Researcher: The target is a lipase from Legionellales.

Target sequence: MSPISISDFRFMWRGKHVEVLKNEHANLLDNIAIHTGKKERALLLLHGFSSSPAVFRALVPSLPNYDTIVCPSLPGHAQNLLAFSQSTYQDWIKASEEFCEKLTKEYKKVDVLGLSLGGVLACHLSEQFALNHLYLLAPALALRININLALKLTTMLKGLGLRYVRNRAGNLRSNTYKELAYRQLPLNSIMQILKLIKSFNYEQPKCPTDLFLGALDEVVDSQKVASLFKDNPQVKIHWLYESAHVLPLDGELDAIIKTVQENFS

Starting nanobody sequence: EVQLVESGGGLVQPGGSLRLSCAASGFDIFFDNISWVRQAPGKGLEWIGRIKFEDDKSYNPSLKSLVTISRDNSKNTLYLQMNSLRAEDTATYYCARADGGGLKASYWGQGTTVTVSS

Folding the sequences together gives this model.
Amino acid sequence: MSPISISDFRFMWRGKHVEVLKNEHANLLDNIAIHTGKKERALLLLHGFSSSPAVFRALVPSLPNYDTIVCPSLPGHAQNLLAFSQSTYQDWIKASEEFCEKLTKEYKKVDVLGLSLGGVLACHLSEQFALNHLYLLAPALALRININLALKLTTMLKGLGLRYVRNRAGNLRSNTYKELAYRQLPLNSIMQILKLIKSFNYEQPKCPTDLFLGALDEVVDSQKVASLFKDNPQVKIHWLYESAHVLPLDGELDAIIKTVQENFS
Amino acid sequence: EVQLVESGGGLVQPGGSLRLSCAASGFDIFFDNISWVRQAPGKGLEWIGRIKFEDDKSYNPSLKSLVTISRDNSKNTLYLQMNSLRAEDTATYYCARADGGGLKASYWGQGTTVTVSS
């Protein structure tokens, strides 16, 4: 049994830990699951690295009337740091495939929306399943850091006996919301996401796609990501000039909501 | 229609065991956060535990040794196994699902009554 450890989480804003997670708010770690009972359109939401379904708490109330909206936690997320450290990128891929498979078997049309790590997984799903629409929010397809150097540094730090580093999440400009994330990042988990990004060979999406990029993003190299899609007529690129990385909690969330609503009708 | 229906309540002797069921319809329980909650006569609500994706379970620490939550995806049903029952476990037992992720809406079944008495 892998219990949830509330103390492993912090609310973060611009790299600072600003508040602990209180027991009465533990439901922030729960899956998002909203259903009407009809079986026409489903939306799968995929959260980012070290994050939880709560990253979408500002987005979901304003979404159009999907028959189901779900955001399950990825393996090792929204749980405890040990479970996170033991999860692999293959586990995240396999889980995302299972989520999408269940929806495509039950619903006529499935849309996928992914943030950061969830954006990489959403791209993978667009290659494996016949999706109706793809929404990519700051997908972690290109990082500002050099991945090979980051892997070498992480390996060296592990050799020196380190197992965790302080998490500096909350890369967003608005202060209306704070990002709920693990207080630390296991070096094993960092290596897993870096290995995923390094090995990811994405073929362009085959369905209508809206790509959202924060001009102030300090995690993802938004220019490099945009260049990956520049010649694809199925991809519309939206620059959010006052937003950073955590787009669903940042100040230009309304632009994302408007696009999803327009595409729904 | 989206529904939750509890069953399996009844009279049980102290020290006995009972398994409650929560049958879901209109959605696949795979994605949902489903909790067991109870309310003893004249008391407030007491959270028992919840289950989400696969076997990710959480329990009220004071009840952890007495209860086990499980699910059967093929029957779209959640279970609460209760052992070593005592008179203070007399309550109406509910399964409840919530939208989750910090969203406020919740949805409850009708409840099933468990009476622990000699």
């Amino acid at each position: 049994m892998s219990p949830i450890s509330i103390s492993d989480f912090r609310f973060m804003w611009r790299g600072k830990h600003v508040e602990v997670l209180k027991n009465e708010h533990a439901n922030l770690l729960d899956n998002i699951a909203i259903h009407t009972g009809k079986k026409e359109r489903a939306l799968l939401l995929l959260h980012g690295f070290s994050s939880s379904p709560a990253v979408f708490r500002a987005l979901v109330p304003s979404l159009p009337n999907y028959d189901t909206i779900v955001c399950p936690s990825l393996p090792g997320h929204a749980q405890n740091l040990l479970a996170f450290s033991q999860s692999t990128y293959q586990d995240w891929i396999k889980a995302s495939e299972e989520f999408c498979e269940k929806l495509t078997k039950e619903y006529k049309k499935v849309d996928v929306l992914g943030l950061s790590l969830g954006g990489v997984l959403a791209c993978h799903l667009s290659e494996q399943f016949a999706l109706n629409h793809l929404y990519l929010l700051a997908p972690a397809l290109a990082l500002r850091i050099n991945i090979n150097l980051a892997l070498k540094l992480t390996t060296m730090l592990k050799g020196l006996g380190l197992r965790y580093v302080r998490n500096r999440a909350g890369n967003l400009r608005s202060n209306t919301y704070k990002e709920l994330a693990y207080r630390q990042l296991p070096l094993n988990s960092i290596m897993q996401i870096l290995k995923l990004i390094k090995s990811f060979n994405y073929e362009q999406p085959k369905c209508p796609t809206d790509l959202f990029l924060g001009a102030l993003d300090e995690v993802v190299d938004s220019q490099k990501v945009a260049s990956l899609f520049k010649d694809n007529p199925q991809v519309k690129i939206h620059w959010l000039y006052e937003s950073a990385h955590v787009l669903p909690l940042d100040g230009e969330l309304d632009a994302i909501i408007k696009t999803v609503q327009e595409n729904f009708s | 229609e989206v529904q939750l229906v509890e069953s399996g309540g009844g009279l049980v002797q102290p020290g006995g065991s009972l398994r409650l069921s929560c049958a879901a319809s209109g959605f696949d329980i795979f994605f949902d956060n489903i909790s067991w909650v109870r309310q003893a006569p004249g008391k407030g609500l007491e959270w028992i535990g919840r289950i989400k994706f696969e076997d990710d379970k959480s329990y009220n620490p004071s009840l952890k040794s007495l209860v086990t939550i499980s699910r059967d995806n093929s029957k779209n049903t959640l279970y609460l196994q209760m052992n070593s029952l005592r008179a203070e476990d007399t309550a109406t037992y509910y399964c409840a699902r919530a939208d989750g992720g910090g969203l406020k809406a919740s949805y409850w079944g009708q409840g099933t009554t468990v009476t622990v008495s000699s």

Modeller: All structures and binding effects here are computed predictions, not laboratory measurements.

Researcher: Numbering each chain sequentially, what does G100→Q in the binder's CDR3 do?

Modeller: Predicted affinity decreases sharply, so the starting design remains the current lead. The glycine only brushes target N27, D30, N31 and I32, and with glutamine the binder cannot be placed reliably. The loop may lie too close to the target here to fit a long side chain.

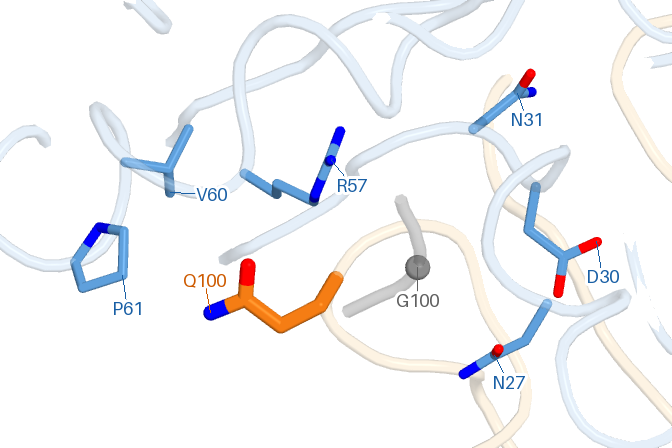
G100→Q laid onto the earlier design's pose, with the old residue in gray, the new side chain in orange, and target N27, D30, N31, R57, V60 and P61 in blue. The close-ups each come from a single predicted structure, whose polar contacts are dashed; the description keeps to bonds found in a majority of the models.

Researcher: What about its neighbour, with D99→E?

Modeller: Predicted binding is stronger, and this candidate becomes the current lead. Both acids form a backbone-to-backbone hydrogen bond with target A33 and rest against target I34. Elsewhere, binder F53 gains contact with target P72. Glutamate's extra methylene might let the binder settle differently, but the unchanged local contacts do not explain the gain.

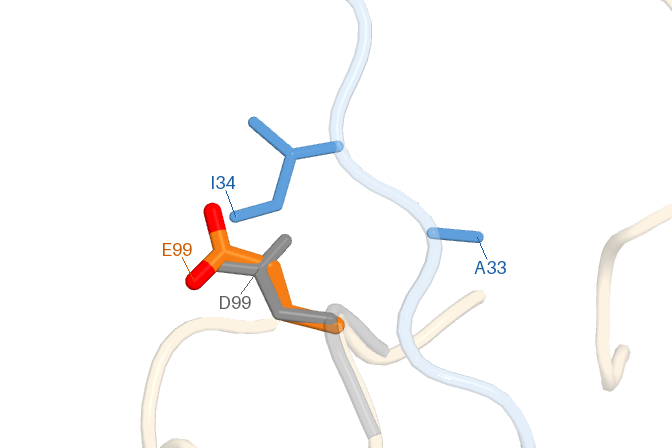
D99→E beside target A33 and I34.

Researcher: With E99 in place, how does D32→N in CDR1 fare?

Modeller: Computed binding goes down steeply, and we keep aspartate. Binder D32 lies against target A33 and hydrogen-bonds to target H35, whereas the asparagine candidate has no dependable pose. Asparagine is about the same size but neutral, which suggests that the histidine favors a carboxylate partner.

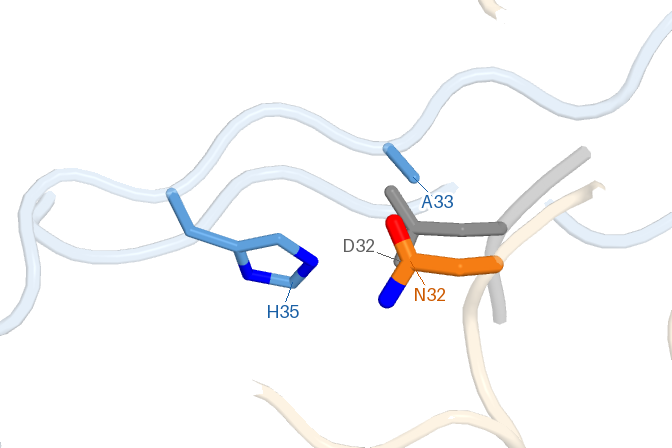
D32→N with target A33 and H35.

Researcher: And G102→P in CDR3?

Modeller: It is predicted to be very damaging, so the current lead stands. The glycine makes only glancing contact with target N27 and L28, and the proline candidate's placement is uncertain. Proline restricts the backbone and removes its amide hydrogen, so it may prevent a loop shape that glycine allows.

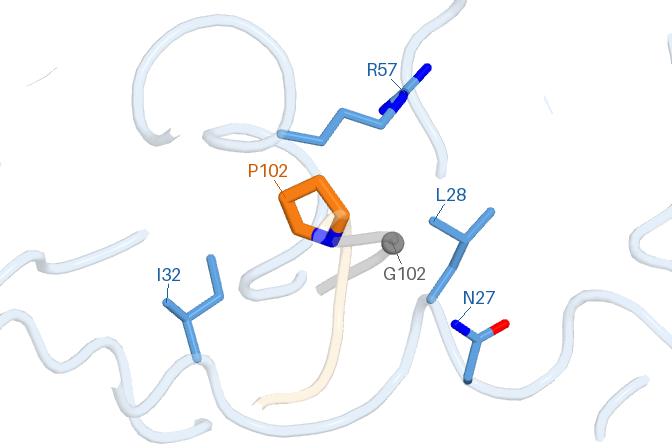
G102→P near target N27, L28, I32 and R57.

Researcher: What happens with N33→Y in CDR1?

Modeller: Predicted binding is much weaker, and the mutation is dropped. Binder N33 fits against target D30 and N31 and hydrogen-bonds to the latter's backbone. No reliable arrangement emerges with tyrosine. Its large ring probably cannot reproduce the close polar fit of a short amide.

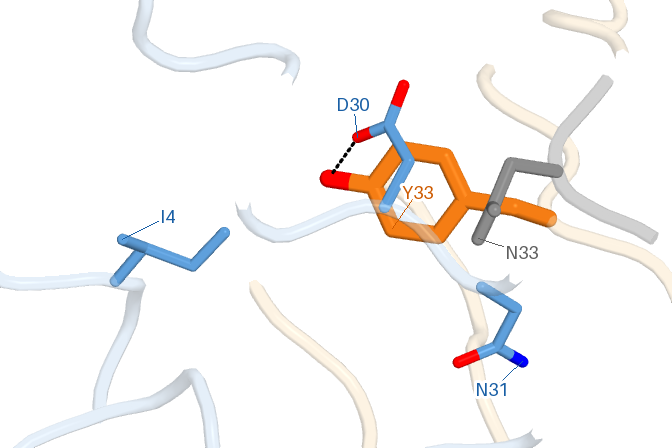
N33→Y with target I4, D30 and N31.

Researcher: How does F53→H in CDR2 compare with the current lead?

Modeller: Predicted affinity increases, so H53 joins E99 in the current lead. Phenylalanine touches target N31, P72, S73 and F99, yet histidine has no persistent target contact. A smaller, more polar ring may be easier to accommodate beside this partly polar patch, though the contacts themselves do not account for the improvement.

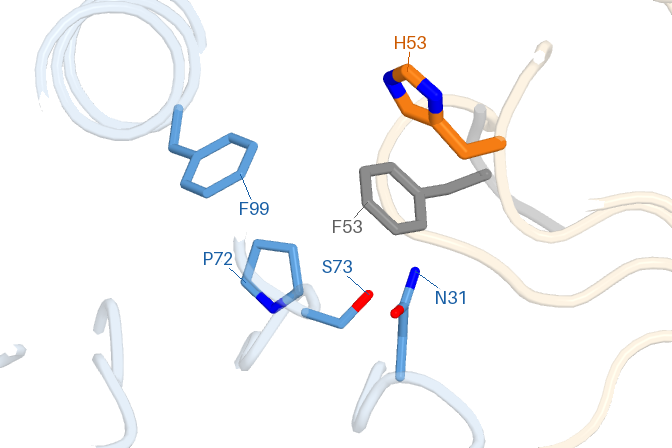
F53→H near target N31, P72, S73 and F99.

Researcher: Back in CDR1, what does D32→E do?

Modeller: It is computed to be unfavorable, so D32 stays. Glutamate keeps the hydrogen bond to target H35 but loses the contact with target A33. Since the penalty is milder than with asparagine, I infer that the charge is useful and that the shorter acid fits better.

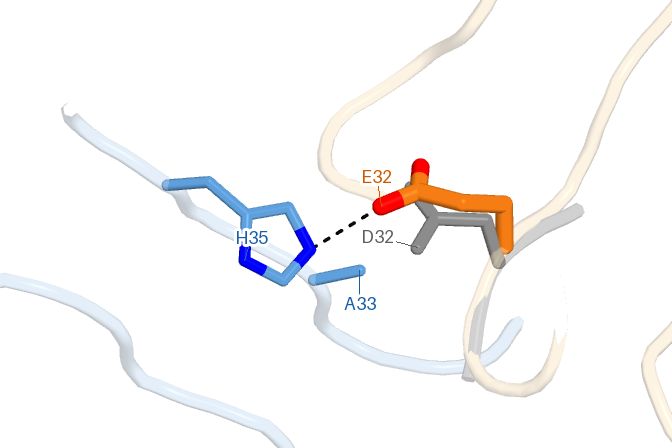
D32→E beside target A33 and H35.

Researcher: And K52→H in CDR2?

Modeller: Computed binding goes down, and lysine is retained. It hydrogen-bonds to the backbones of target L29 and A78 and lies along target N31. Histidine merely grazes target I4, N31 and S73, and binder N33 loses its packing against target N31. New hydrogen bonds, from binder D56 to target Q79 and binder R97 to the target A33 backbone, apparently cannot replace lysine's long reach and charged tip.

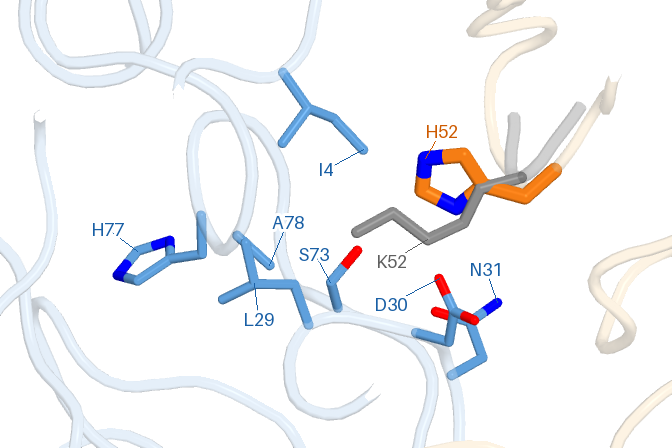
K52→H among target I4, L29, N31, S73 and A78.

Researcher: What is the effect of R97→S, at the base of CDR3?

Modeller: Predicted affinity decreases, leaving the current lead as it is. Arginine only skims target A33 and H35, and serine makes no lasting contact. Such light contacts explain little. The arginine might support the loop's shape or contribute through its charge.

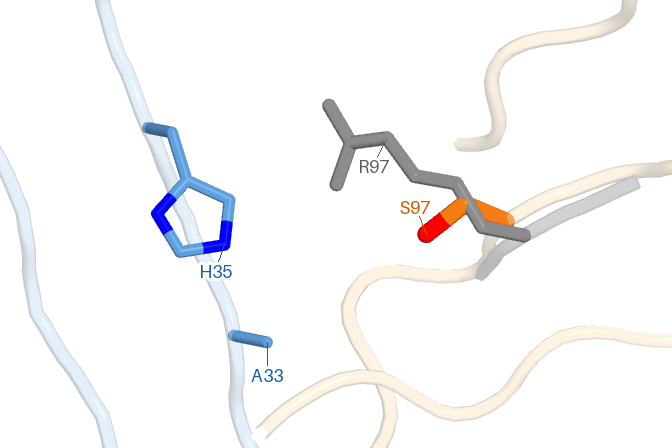
R97→S with target A33 and H35.

Researcher: How about F31→S in CDR1?

Modeller: Predicted binding is far weaker, so phenylalanine stays. Its ring nestles among target V70, P72, F99, K102 and L103, while its backbone hydrogen-bonds to target N31. The serine candidate has no trustworthy bound position. A small polar side chain would presumably leave this largely hydrophobic patch uncovered.

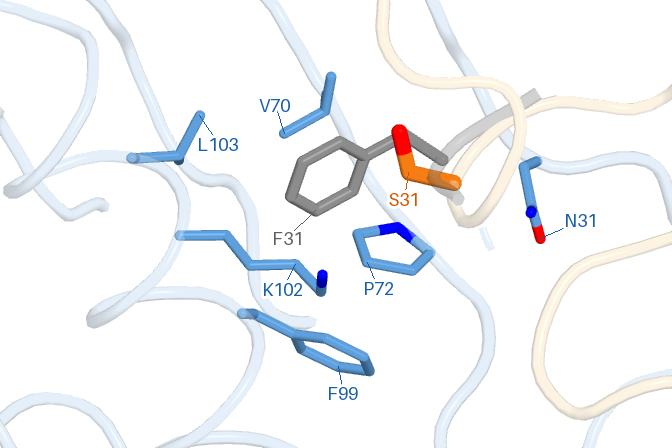
F31→S laid onto the earlier design's pose, with target N31, V70, P72, F99, K102 and L103.

Researcher: What does G101→D do in CDR3?

Modeller: It is computed to be highly unfavorable and is not carried forward. The glycine's backbone hydrogen-bonds to the backbones of target N27 and D30, whereas aspartate just brushes target N27 and L28. Binder E99 also loses its contacts with target A33 and I34, and framework V2 leaves target T36, although binder R97 gains a hydrogen bond to the target A33 backbone. Adding a side chain seems to displace the loop.

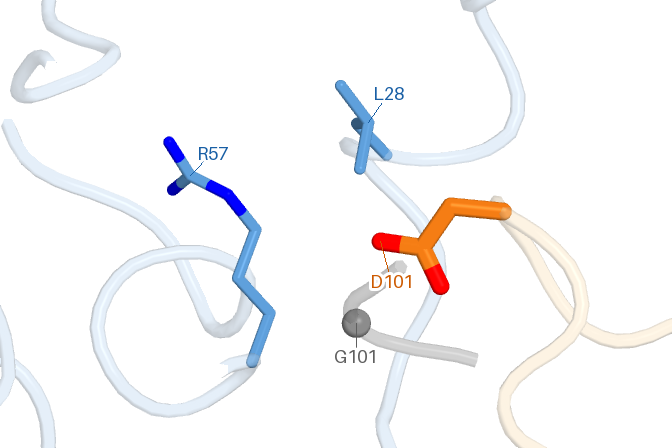
G101→D with the old binder laid onto the new pose, showing target L28 and R57.

Researcher: And the neutral counterpart, G101→N?

Modeller: Computed binding again goes down sharply, and G101 remains. Glycine's backbone bonds give way to faint contact with target N23 and A26. Binder V2 loses target T36, K52 loses target N31, and E99 loses its bond to target A33, while binder S58 picks up target P3 and R97 bonds to the target A33 backbone. With both the acid and the amide disruptive, lack of room or backbone freedom is a likelier cause than charge.

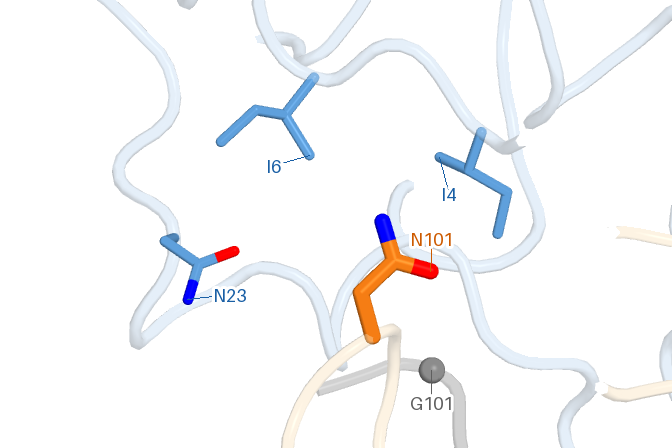
G101→N with the old binder laid onto the new pose, showing target I4, I6 and N23.

Researcher: How does N33→Y behave now that the binder carries H53?

Modeller: Predicted affinity decreases greatly here too, so we keep asparagine. Tyrosine still touches target D30 but loses both the packing and the hydrogen bond with target N31. Binder R97 gains a bond to the target A33 backbone, and the backbone of binder L103 bonds to target N27. Together, the tyrosine candidates suggest that the small amide matters with either ring at binder position 53.

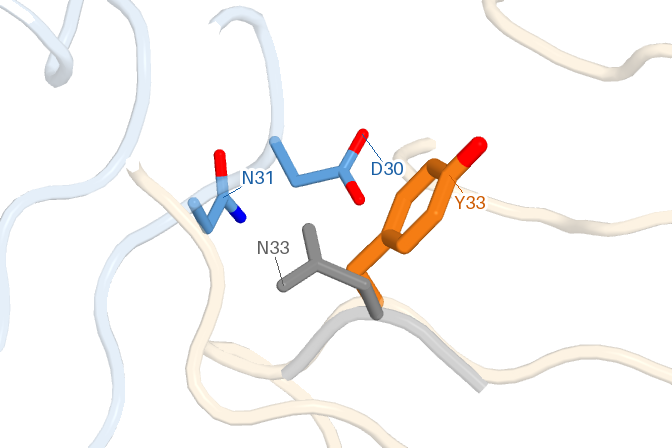
N33→Y beside target D30 and N31.

Researcher: What about I34→L in the binder's CDR1?

Modeller: That is predicted to be advantageous, and the current lead now carries L34, H53 and E99. Neither isoleucine nor leucine is in sustained contact with the target, so the contacts offer no explanation. Moving the side chain's branch point could alter packing within the nanobody and help position the preceding loop residues.

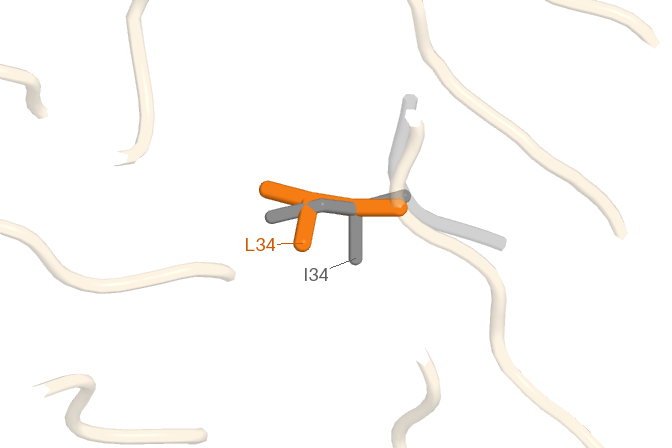
I34→L in the binder, with no target residue close enough to be drawn.

Researcher: On that background, what does D32→L do?

Modeller: Predicted binding is much weaker, and the current lead is unchanged. Leucine holds on to neither target A33 nor H35. Binder V2 also separates from target H35 and T36, and the backbone of binder G26 loses its hydrogen bond to target K39. Alongside asparagine and glutamate, this points to a need for both negative charge and short length.

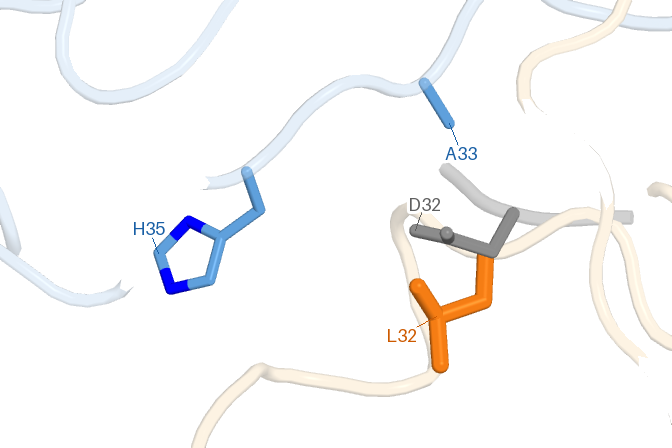
D32→L with target A33 and H35.

Researcher: How does F30→D in CDR1 turn out?

Modeller: It is predicted to be severely damaging, so F30 is kept. The ring lies against target E98, F99 and K102, while the aspartate candidate cannot be positioned with confidence. The mutation probably sacrifices nonpolar packing and may also bring a repelling charge close to target E98.

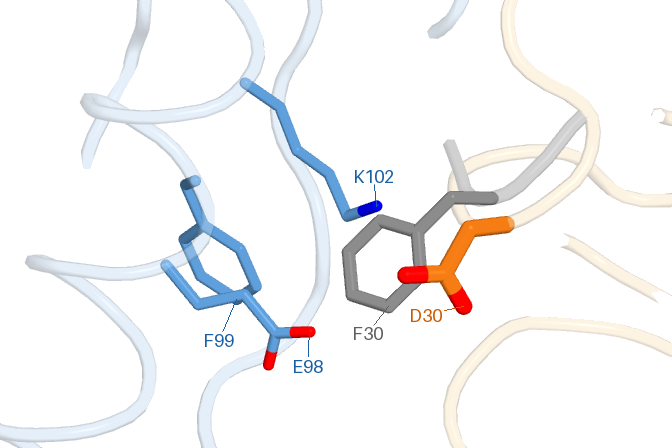
F30→D laid onto the earlier design's pose, with target E98, F99 and K102.

Researcher: And F31→Y next to it?

Modeller: Computed binding goes down, and phenylalanine stays. Tyrosine preserves the backbone hydrogen bond to target N31 and the packing with target V70, F99 and L103. It adds a hydrogen bond to the target F99 backbone but loses target P72 and K102. Keeping a ring likely explains why it costs less than serine, while the hydroxyl may shift that ring from its best fit.

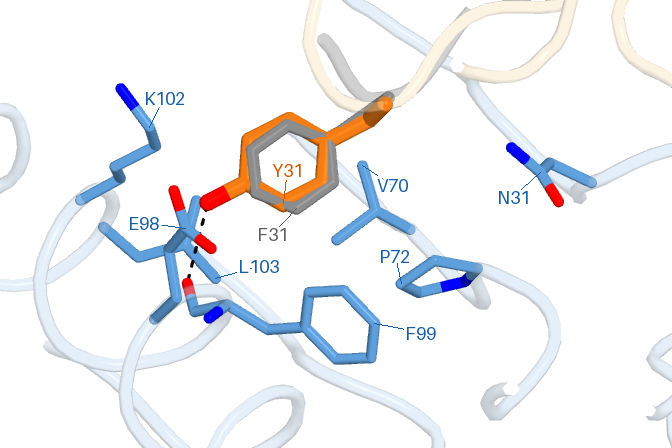
F31→Y among target N31, V70, P72, E98, F99, K102 and L103.

Researcher: Which candidate ranks highest overall?

Modeller: The one carrying I34→L/F53→H/D99→E. Its predicted binding is much stronger than the starting design's, and its interface is modelled with confidence.

Its sequence is: EVQLVESGGGLVQPGGSLRLSCAASGFDIFFDNLSWVRQAPGKGLEWIGRIKHEDDKSYNPSLKSLVTISRDNSKNTLYLQMNSLRAEDTATYYCARAEGGGLKASYWGQGTTVTVSS

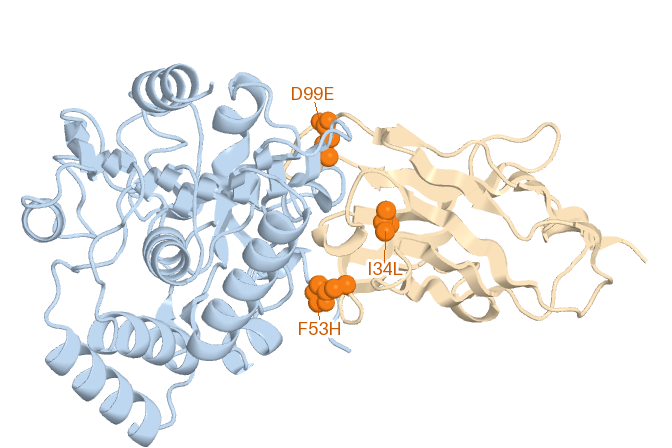
The whole final complex, with the target in pale blue, the binder in pale orange and the side chains from I34→L/F53→H/D99→E as orange spheres.

Researcher: What does this target want from a binder?

Modeller: The predictions favor a CDR1 that combines aromatic packing with short polar side chains. Binder F30 and F31 cover the patch around target F99 and K102, binder D32 offers a short acid to target H35, and binder N33 offers a small amide to the target N31 backbone. In CDR2, long positive side chains suit the site: K52 reaches the backbones of target L29 and A78, and R50, which no candidate varies, forms a salt bridge with target D30.

In CDR3, they favor glycines at 100 to 102, with G101 and E99 bonding backbone to backbone with the target, and arginine retained at 97. They also prefer leucine at binder position 34, histidine at 53 and the longer acid at 99, for reasons the contacts leave open.

The predictions argue against adding bulk or rigidity to the glycine stretch, putting small polar residues at binder positions 30 or 31, neutralizing or lengthening D32, and placing a large ring at 33. Even tyrosine at 31 or histidine at 52 lowers predicted affinity despite new hydrogen bonds, so each new contact has to be weighed against the fit it disturbs.